Student: The surface we target on copper tolerance protein poses a mixed problem. One loop carries acidic side chains and histidines, while the strands beside it offer greasy, basic and acidic ones. How can a nanobody satisfy both?
The target chain is: MSVSMNHQLENKMKTIKLALALAALSIAPAIAHDQHGHETFSAGEPGDPKKPARTVEIAMSEMSYEPSNITVERGEQIRFVLRNSGKEDHEFLLATTKENLEHAEVMKKHPHMEHDDPNGVRLAPSKTAEILWKFSKAGTFEFSCLIPDHRDYGMVGHVTVK
The starting nanobody is: QVQLVESGGGSVQPGESLRLSCQASGRVPTLRRMAWYRQAPGKQRELVARINKYGQAIYGDSAWGRFTISRDNTRNTVYLQMTSLNVEDTAVYYCNGAQRTSEDPGGPYDYWGRGTQVTVSS

A model of the two together, with the target as the first chain:
Amino acid sequence: MSVSMNHQLENKMKTIKLALALAALSIAPAIAHDQHGHETFSAGEPGDPKKPARTVEIAMSEMSYEPSNITVERGEQIRFVLRNSGKEDHEFLLATTKENLEHAEVMKKHPHMEHDDPNGVRLAPSKTAEILWKFSKAGTFEFSCLIPDHRDYGMVGHVTVK
Amino acid sequence: QVQLVESGGGSVQPGESLRLSCQASGRVPTLRRMAWYRQAPGKQRELVARINKYGQAIYGDSAWGRFTISRDNTRNTVYLQMTSLNVEDTAVYYCNGAQRTSEDPGGPYDYWGRGTQVTVSS
Repeated sequence: MSVSMNHQLENKMKTIKLALALAALSIAPAIAHDQHGHETFSAGEPGDPKKPARTVEIAMSEMSYEPSNITVERGEQIRFVLRNSGKEDHEFLLATTKENLEHAEVMKKHPHMEHDDPNGVRLAPSKTAEILWKFSKAGTFEFSCLIPDHRDYGMVGHVTVK
Repeated sequence: QVQLVESGGGSVQPGESLRLSCQASGRVPTLRRMAWYRQAPGKQRELVARINKYGQAIYGDSAWGRFTISRDNTRNTVYLQMTSLNVEDTAVYYCNGAQRTSEDPGGPYDYWGRGTQVTVSS
């Protein structure tokens, strides 16, 4: 599951009104969201920490991932260990290329939007993240940084699920 | 009023291990994010590790490789397994939790524990 970054946001105050509205609306929908441990994602599903996983370490730096291409078997569970060794915030968002391109356009309009979804994370310099992911669907998927312009500068990688 | 309650702190020698735990007191929905911060005397509070409700974790540089964060969503409890402790790890460790991702940090849905002391002395 993706740890959404960013610590300054934990200390801000404006969403009390939104949180109350969401709480009022959430008796049925929030229960459904809390049940989405098996929520459908294009690139697979969140992993089960009680099951074995292969560790894949990915270094994130200015406009790159290393490695940028990963092959996995369908049904394989991967523990991504993501290290930001750069000087800027970077993201890892695992989806289809189409989904990431669409999300990138949203990010140009809302560049401070925080991701708290299981398929990605924004990571400040010197931080390390872990994402446990099960690749339950064959295909080629993308991981990319959707901070504006970063994907355009080449911050993109791929997972081939056979 | 909801309070996060830390436990497991104490005094140990360098190289030893401690496990911290923190549980929400009161009736609180599953927190979207839980974290451990620490503050040594004269230093600013710093992130040790953070974990969301999906179990995805972020570690600060000082914690990576030695500490492991985990959580039990059904009990709104977060743990920090600390190994290979050294004197630089001496600090008050604070539990933090939030019911939302970001929009009201420090608001009525952003909770802090009172802290637990960890002392590593040679």

Tutor: By giving each part a matching partner. Keep in mind that every structure and every binding effect we discuss is computed, not measured at a bench. Numbering simply runs along each chain. In the starting model, the binder's R32 forms a salt bridge with the target's D116, and N52 hydrogen-bonds to it. Y54 lies against D117 and P118. I58 sits among V121, L123, K127 and A129, while A57 and Y59 pair backbone to backbone with E130 and T128. In CDR3, D104 meets the target's M13 and K14.

Student: The first step takes that design as the current lead and makes R33→K/I58→L/D104→Y. What happens?

Tutor: It is predicted to bind much more weakly, so the starting design stays the current lead. R33 had no steady partner, I58 filled the greasy strand patch, and D104 sat by K14. The variant has no reliable modelled placement, so its new contacts can't be read. Losing the acid beside basic K14 may contribute, but the three substitutions can't be separated.

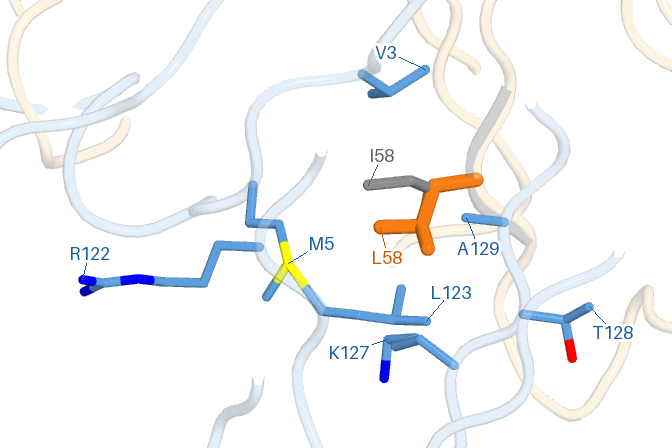
I58→L laid onto the earlier design's pose, with the target's L123, K127 and A129; old side chain gray, new one orange, target residues blue. The close-ups each come from a single predicted structure, whose polar contacts are dashed; the text counts only contacts that most of the models share.

Student: What about R32→Y/Y59→D on the same lead?

Tutor: This pair is also predicted to bind much more weakly, and the lead is unchanged. R32 held D116 through opposite charge; Y59 paired with T128 through its backbone and rested on E130. No trustworthy placement emerges for the variant. A likely reason is charge: one substitution removes a positive group facing D116, and the other adds a negative one near E130.

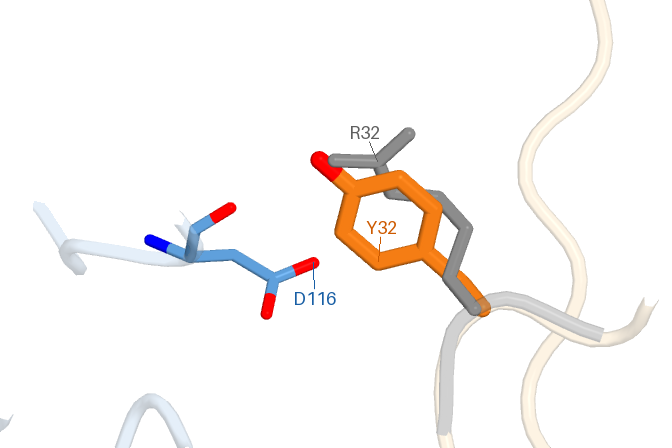
R32→Y laid onto the earlier design's pose, with the target's D116.

Student: Next come two CDR3 substitutions, R100→Q/G107→R. Neither original residue has a steady contact.

Tutor: The pair is predicted to bind more tightly and becomes the current lead. Q100 now lies against the target's K17, while R107 still finds no steady partner. The whole pose shifts: Y54 gains contact with D116 as T101 loses it. Relieving repulsion between R100 and basic K17 is a possible reason, though the shift clouds the picture.

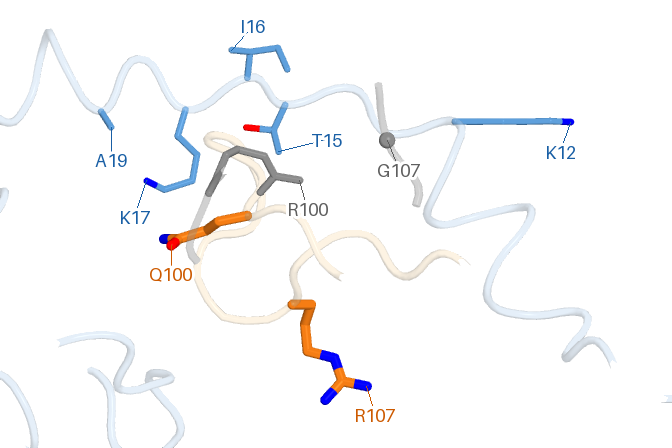
R100→Q/G107→R, with the target's K12, I16 and K17.

Student: From this new lead, the step is Y54→P/E103→G/Y109→L/Y111→I. How does it fare?

Tutor: Much weaker binding is predicted, so the lead holds. Y54 was lying across D116, D117 and P118; the other three had no steady target contacts. The model can't place the variant with confidence. Losing the broad aromatic ring at 54 probably matters, but changes at 103, 109 and 111 could also disturb CDR3 itself.

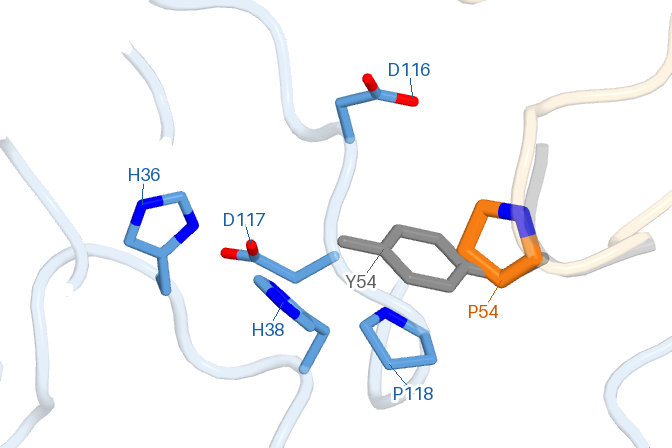
Y54→P laid onto the earlier design's pose, with the target's D116, D117 and P118.

Student: And N52→I/Y54→S/D110→F?

Tutor: It is predicted to bind more weakly, and the lead stays. I52 rests against D116 and D117, which N52 only grazed. S54 keeps P118 and reaches P46 but gives up both aspartates, and F110 has no steady contact. R33 and R50 gain salt bridges with D116, yet these don't rescue the design. Serine is probably too small to replace the tyrosine ring.

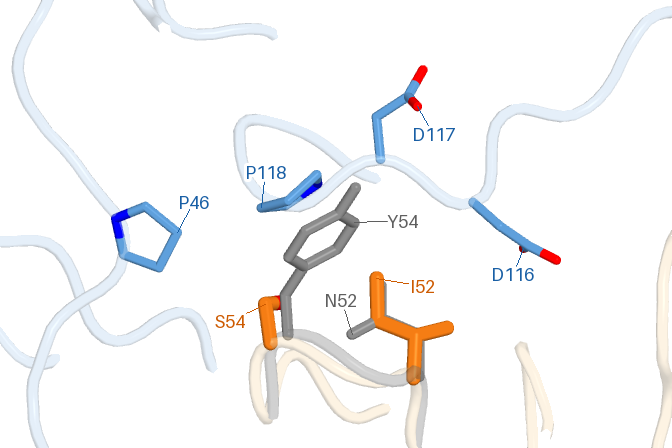
N52→I/Y54→S, with the old binder laid onto the new pose and the target's P46, D116, D117 and P118.

Student: Now R32→G/N52→Y/G106→Y/D110→N, still on the R100→Q/G107→R lead.

Tutor: Here too the prediction is weaker binding, with no change of lead. Y52 lies on D116 and Y106 finds M113, but G32 keeps only a faint contact with D116, where R32 had a salt bridge. N110 has no steady partner. The added aromatic contacts seem not to repay the lost charge pairing, though four substitutions are mixed here.

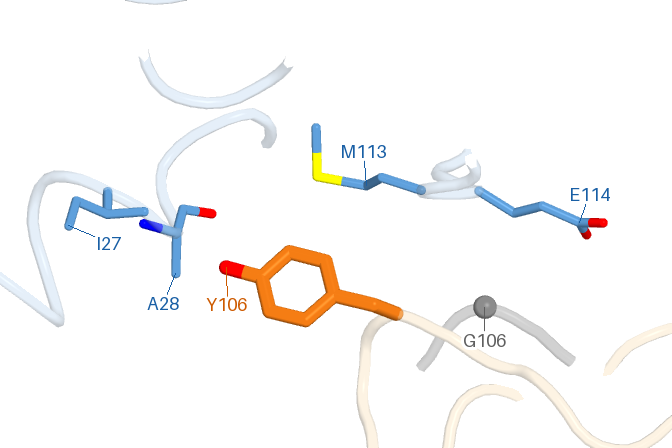
G106→Y, with the target's M113 and E114.

Student: What does R32→T/Y54→M/I58→L do?

Tutor: It is predicted to bind much more weakly, leaving the lead in place. In the lead, R32 pairs with D116, Y54 covers D116, D117 and P118, and I58 fills the V121, L123 and K127 patch. The new arrangement can't be modelled reliably. Threonine lacks arginine's charge and methionine lacks tyrosine's ring, so either loss could contribute.

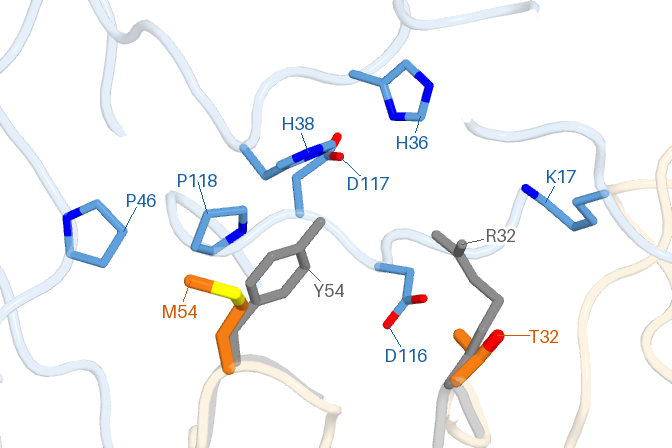
R32→T/Y54→M laid onto the earlier design's pose, with the target's D116, D117 and P118.

Student: Then R32→Y/Y59→F/E103→S/D110→S?

Tutor: The predicted binding is much weaker, and the lead remains. This time the pose is readable. F59 keeps its backbone pairing with T128, while Y32 has only slight contact with I16 and D116. S103 has no steady contact and S110 merely grazes N6. R33 picks up a salt bridge with D116, but that doesn't offset the damage. Loss of charge at 32 is again a plausible cause.

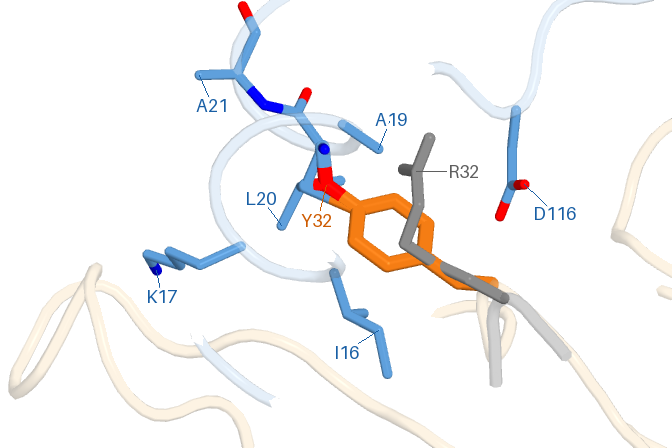
R32→Y, with the target's I16 and D116.

Student: Y54→F/P108→Y keeps a ring at 54 and adds one at 108. Does that alter anything?

Tutor: Essentially no change in binding is predicted, so the lead isn't replaced. F54 retains the contacts with D116, D117 and P118, which suggests that the tyrosine's hydroxyl is dispensable there. Y108 settles against N6. R33 also gains a salt bridge with D116, and L47 meets K127, without a visible net benefit.

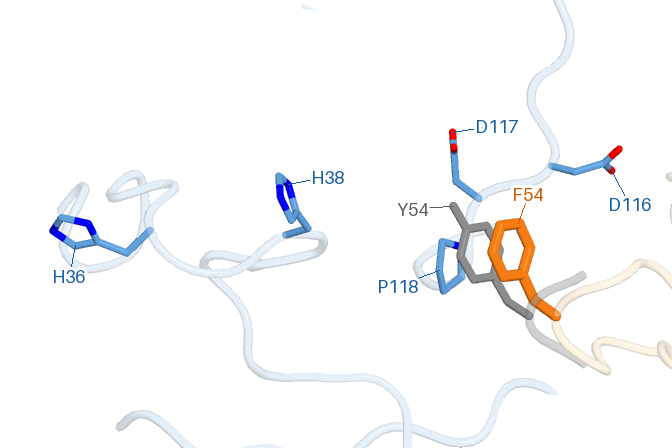
Y54→F, with the target's D116, D117 and P118.

Student: So Y54 is still in the lead. The following step is Q56→V/Q99→D/G106→D/P108→Y.

Tutor: It is predicted to bind more tightly and becomes the current lead. V56 gives up a hydrogen bond to the backbone of P118 but touches P118, V121 and I131. D106 hydrogen-bonds to H110 and to the backbone of M113, and Y108 now reaches D116. D99 has no steady contact. R33 and R50 form salt bridges with D116 and E114 respectively, while R32 loses its own. The new polar contacts of D106 may help, but no single substitution can claim the gain.

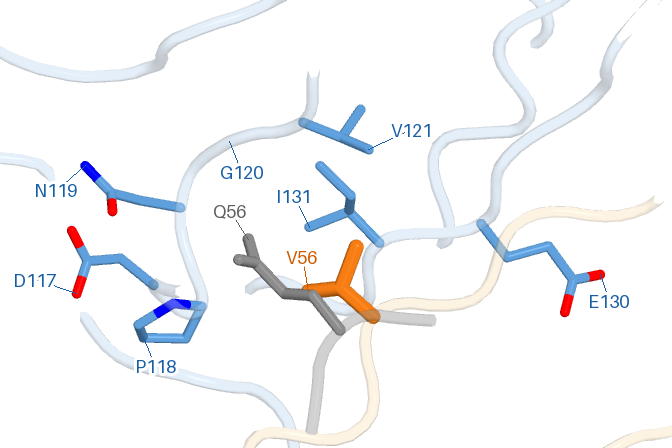
Q56→V, with the target's P118, V121 and I131.

Student: On that lead, what follows from Y54→F/A57→L/A98→R/D110→Y?

Tutor: Tighter binding is predicted, and this becomes the current lead. F54 preserves the old contacts. L57 keeps the backbone pairing with E130 and adds side-chain contact. R98, where alanine had no partner, forms salt bridges with E114 and D116. Y110 has no steady contact. A positive charge near two acids is a sensible reason for the gain, though it isn't isolated.

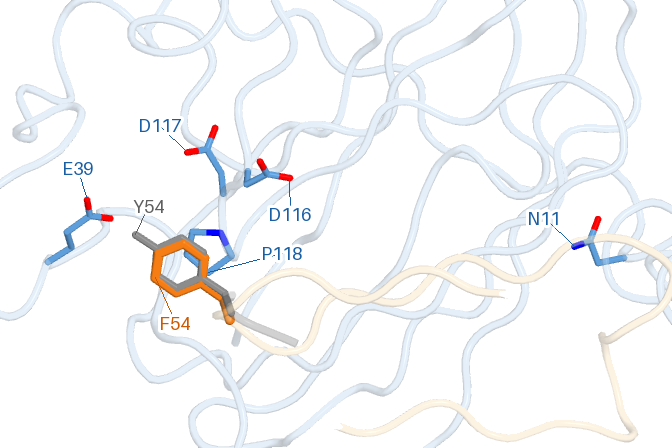
Y54→F, with the target's D116, D117 and P118.

Student: Next is R33→I/G55→S/L57→Y.

Tutor: It is predicted to bind much more weakly, so the lead stands. R33 had salt bridges with E114 and D116; I33 only brushes E114. Y57 retains both kinds of contact with E130, and S55 has no steady one. R98 also loses its bridge to D116, although R32 regains one. Replacing a charged side chain with a greasy one beside these acids is the likeliest problem.

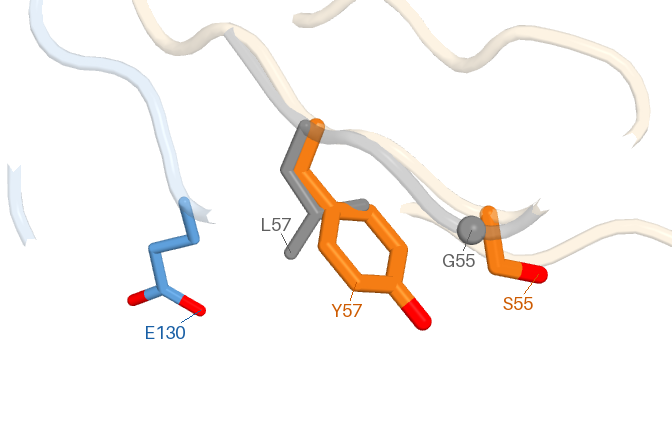
G55→S/L57→Y, with the target's E130.

Student: How about I58→V/T101→D/S102→E?

Tutor: This combination is predicted to bind more tightly and takes over as the current lead. V58 touches L123 but no longer V121, and neither D101 nor E102 has a steady target contact. After a shift in pose, R50 hydrogen-bonds to the backbone of R122. The contacts don't clearly explain the gain.

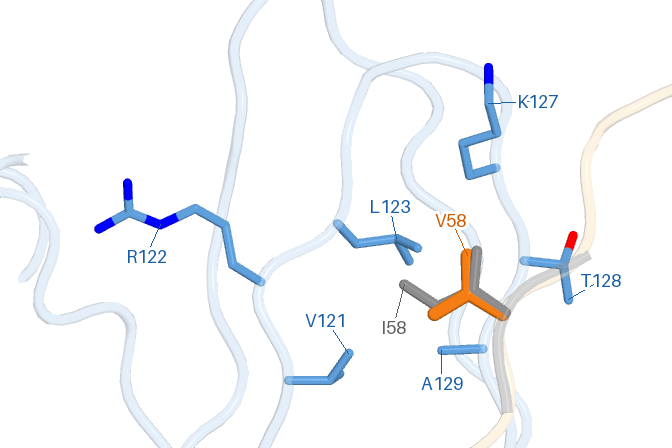
I58→V, with the target's V121, L123 and K127.

Student: From there, R32→A/Y59→G/R98→T?

Tutor: Much weaker binding is predicted, and the lead is kept. R32 was hydrogen-bonding to the backbone of D116, R98 was bridging E114 and D116, and Y59 was pairing with T128. The variant has no dependable placement. Removing two positive charges from an acidic neighbourhood probably hurts, with Y59→G as a further possible contributor.

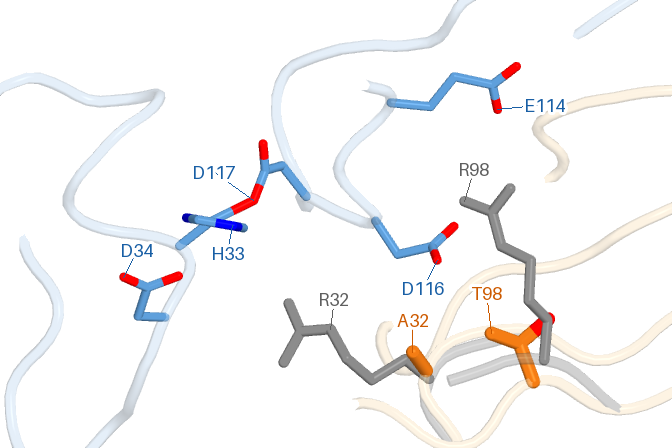
R32→A/R98→T laid onto the earlier design's pose, with the target's E114, D116 and D117.

Student: The same lead then receives F54→D/R98→E/D106→E.

Tutor: It is predicted to bind more weakly, so the lead doesn't move. D54 touches only P118, E98 loses both salt bridges, and E106 swaps its hydrogen bond with H110 for contact with H112 and M113. R32 regains a salt bridge with D116, but R50 and N52 lose their hydrogen bonds to the backbones of R122 and D117. New negative charges at 54 and 98 are probably repelled by the acidic loop.

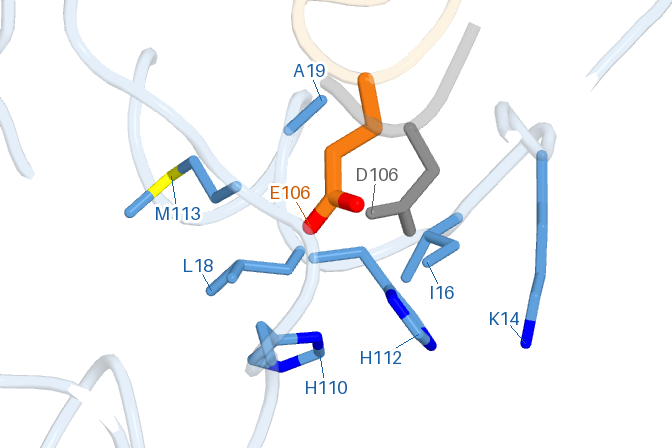
D106→E, with the old binder laid onto the new pose and the target's H110, H112 and M113.

Student: And N52→D/L57→P?

Tutor: That is predicted to bind much more weakly, and the lead is retained. N52 rested on D116 and hydrogen-bonded to the backbone of D117, while L57 paired with E130 through its backbone. No reliable placement is found for the variant. An added acid beside two aspartates and a proline in a paired backbone are both plausible culprits.

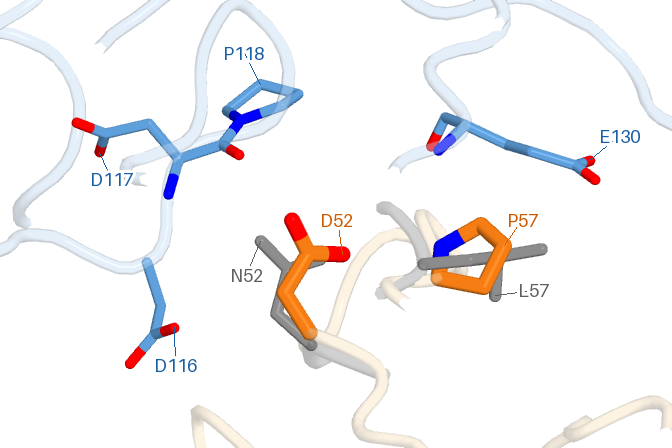
N52→D/L57→P laid onto the earlier design's pose, with the target's D116, D117 and E130.

Student: Which design finishes as the overall best?

Tutor: The one made by I58→V/T101→D/S102→E, which also carries the substitutions from the earlier gains. It is predicted to bind much more tightly than the starting design.
The final nanobody is: QVQLVESGGGSVQPGESLRLSCQASGRVPTLRRMAWYRQAPGKQRELVARINKFGVLVYGDSAWGRFTISRDNTRNTVYLQMTSLNVEDTAVYYCNGRDQDEEDPDRYYYYWGRGTQVTVSS

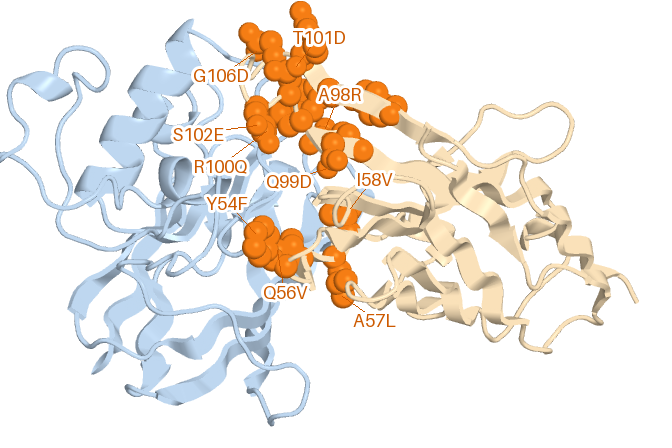
The whole final complex, target pale blue and binder pale orange, with side chains that differ from the start as orange spheres.

Student: What, then, does this target want from a binder?

Tutor: The predictions favor positive charge facing the acidic loop. Arginine at 32, 33 and 98 suits E114 and D116; every replacement of those arginines came in a weaker combination, even lysine at 33. At 54, keep an aromatic ring over D116, D117 and P118: phenylalanine seems to serve as well as tyrosine, whereas proline, serine, methionine and aspartate all appeared in losing sets. Asparagine at 52 is the safe choice beside the aspartates, since isoleucine, tyrosine and aspartate fared poorly in company.

Against the strands, favor modest greasy side chains: valine at 56 and 58, and leucine at 57, where the backbone pairing with E130 should be preserved. Leucine at 58 appeared only in losing combinations, so its own effect is uncertain. Keep Y59 too, as all its replacements came in much weaker sets, even phenylalanine, which kept the pairing with T128. In CDR3, aspartate at 106 suits H110, while tyrosine at 108 can reach the backbone of E114, though its benefit depends on the surrounding pose. Above all, avoid stripping away the positive charge that faces the acidic loop or putting new acids against it. Because substitutions were always tested together, treat these as preferences to test, not proven rules.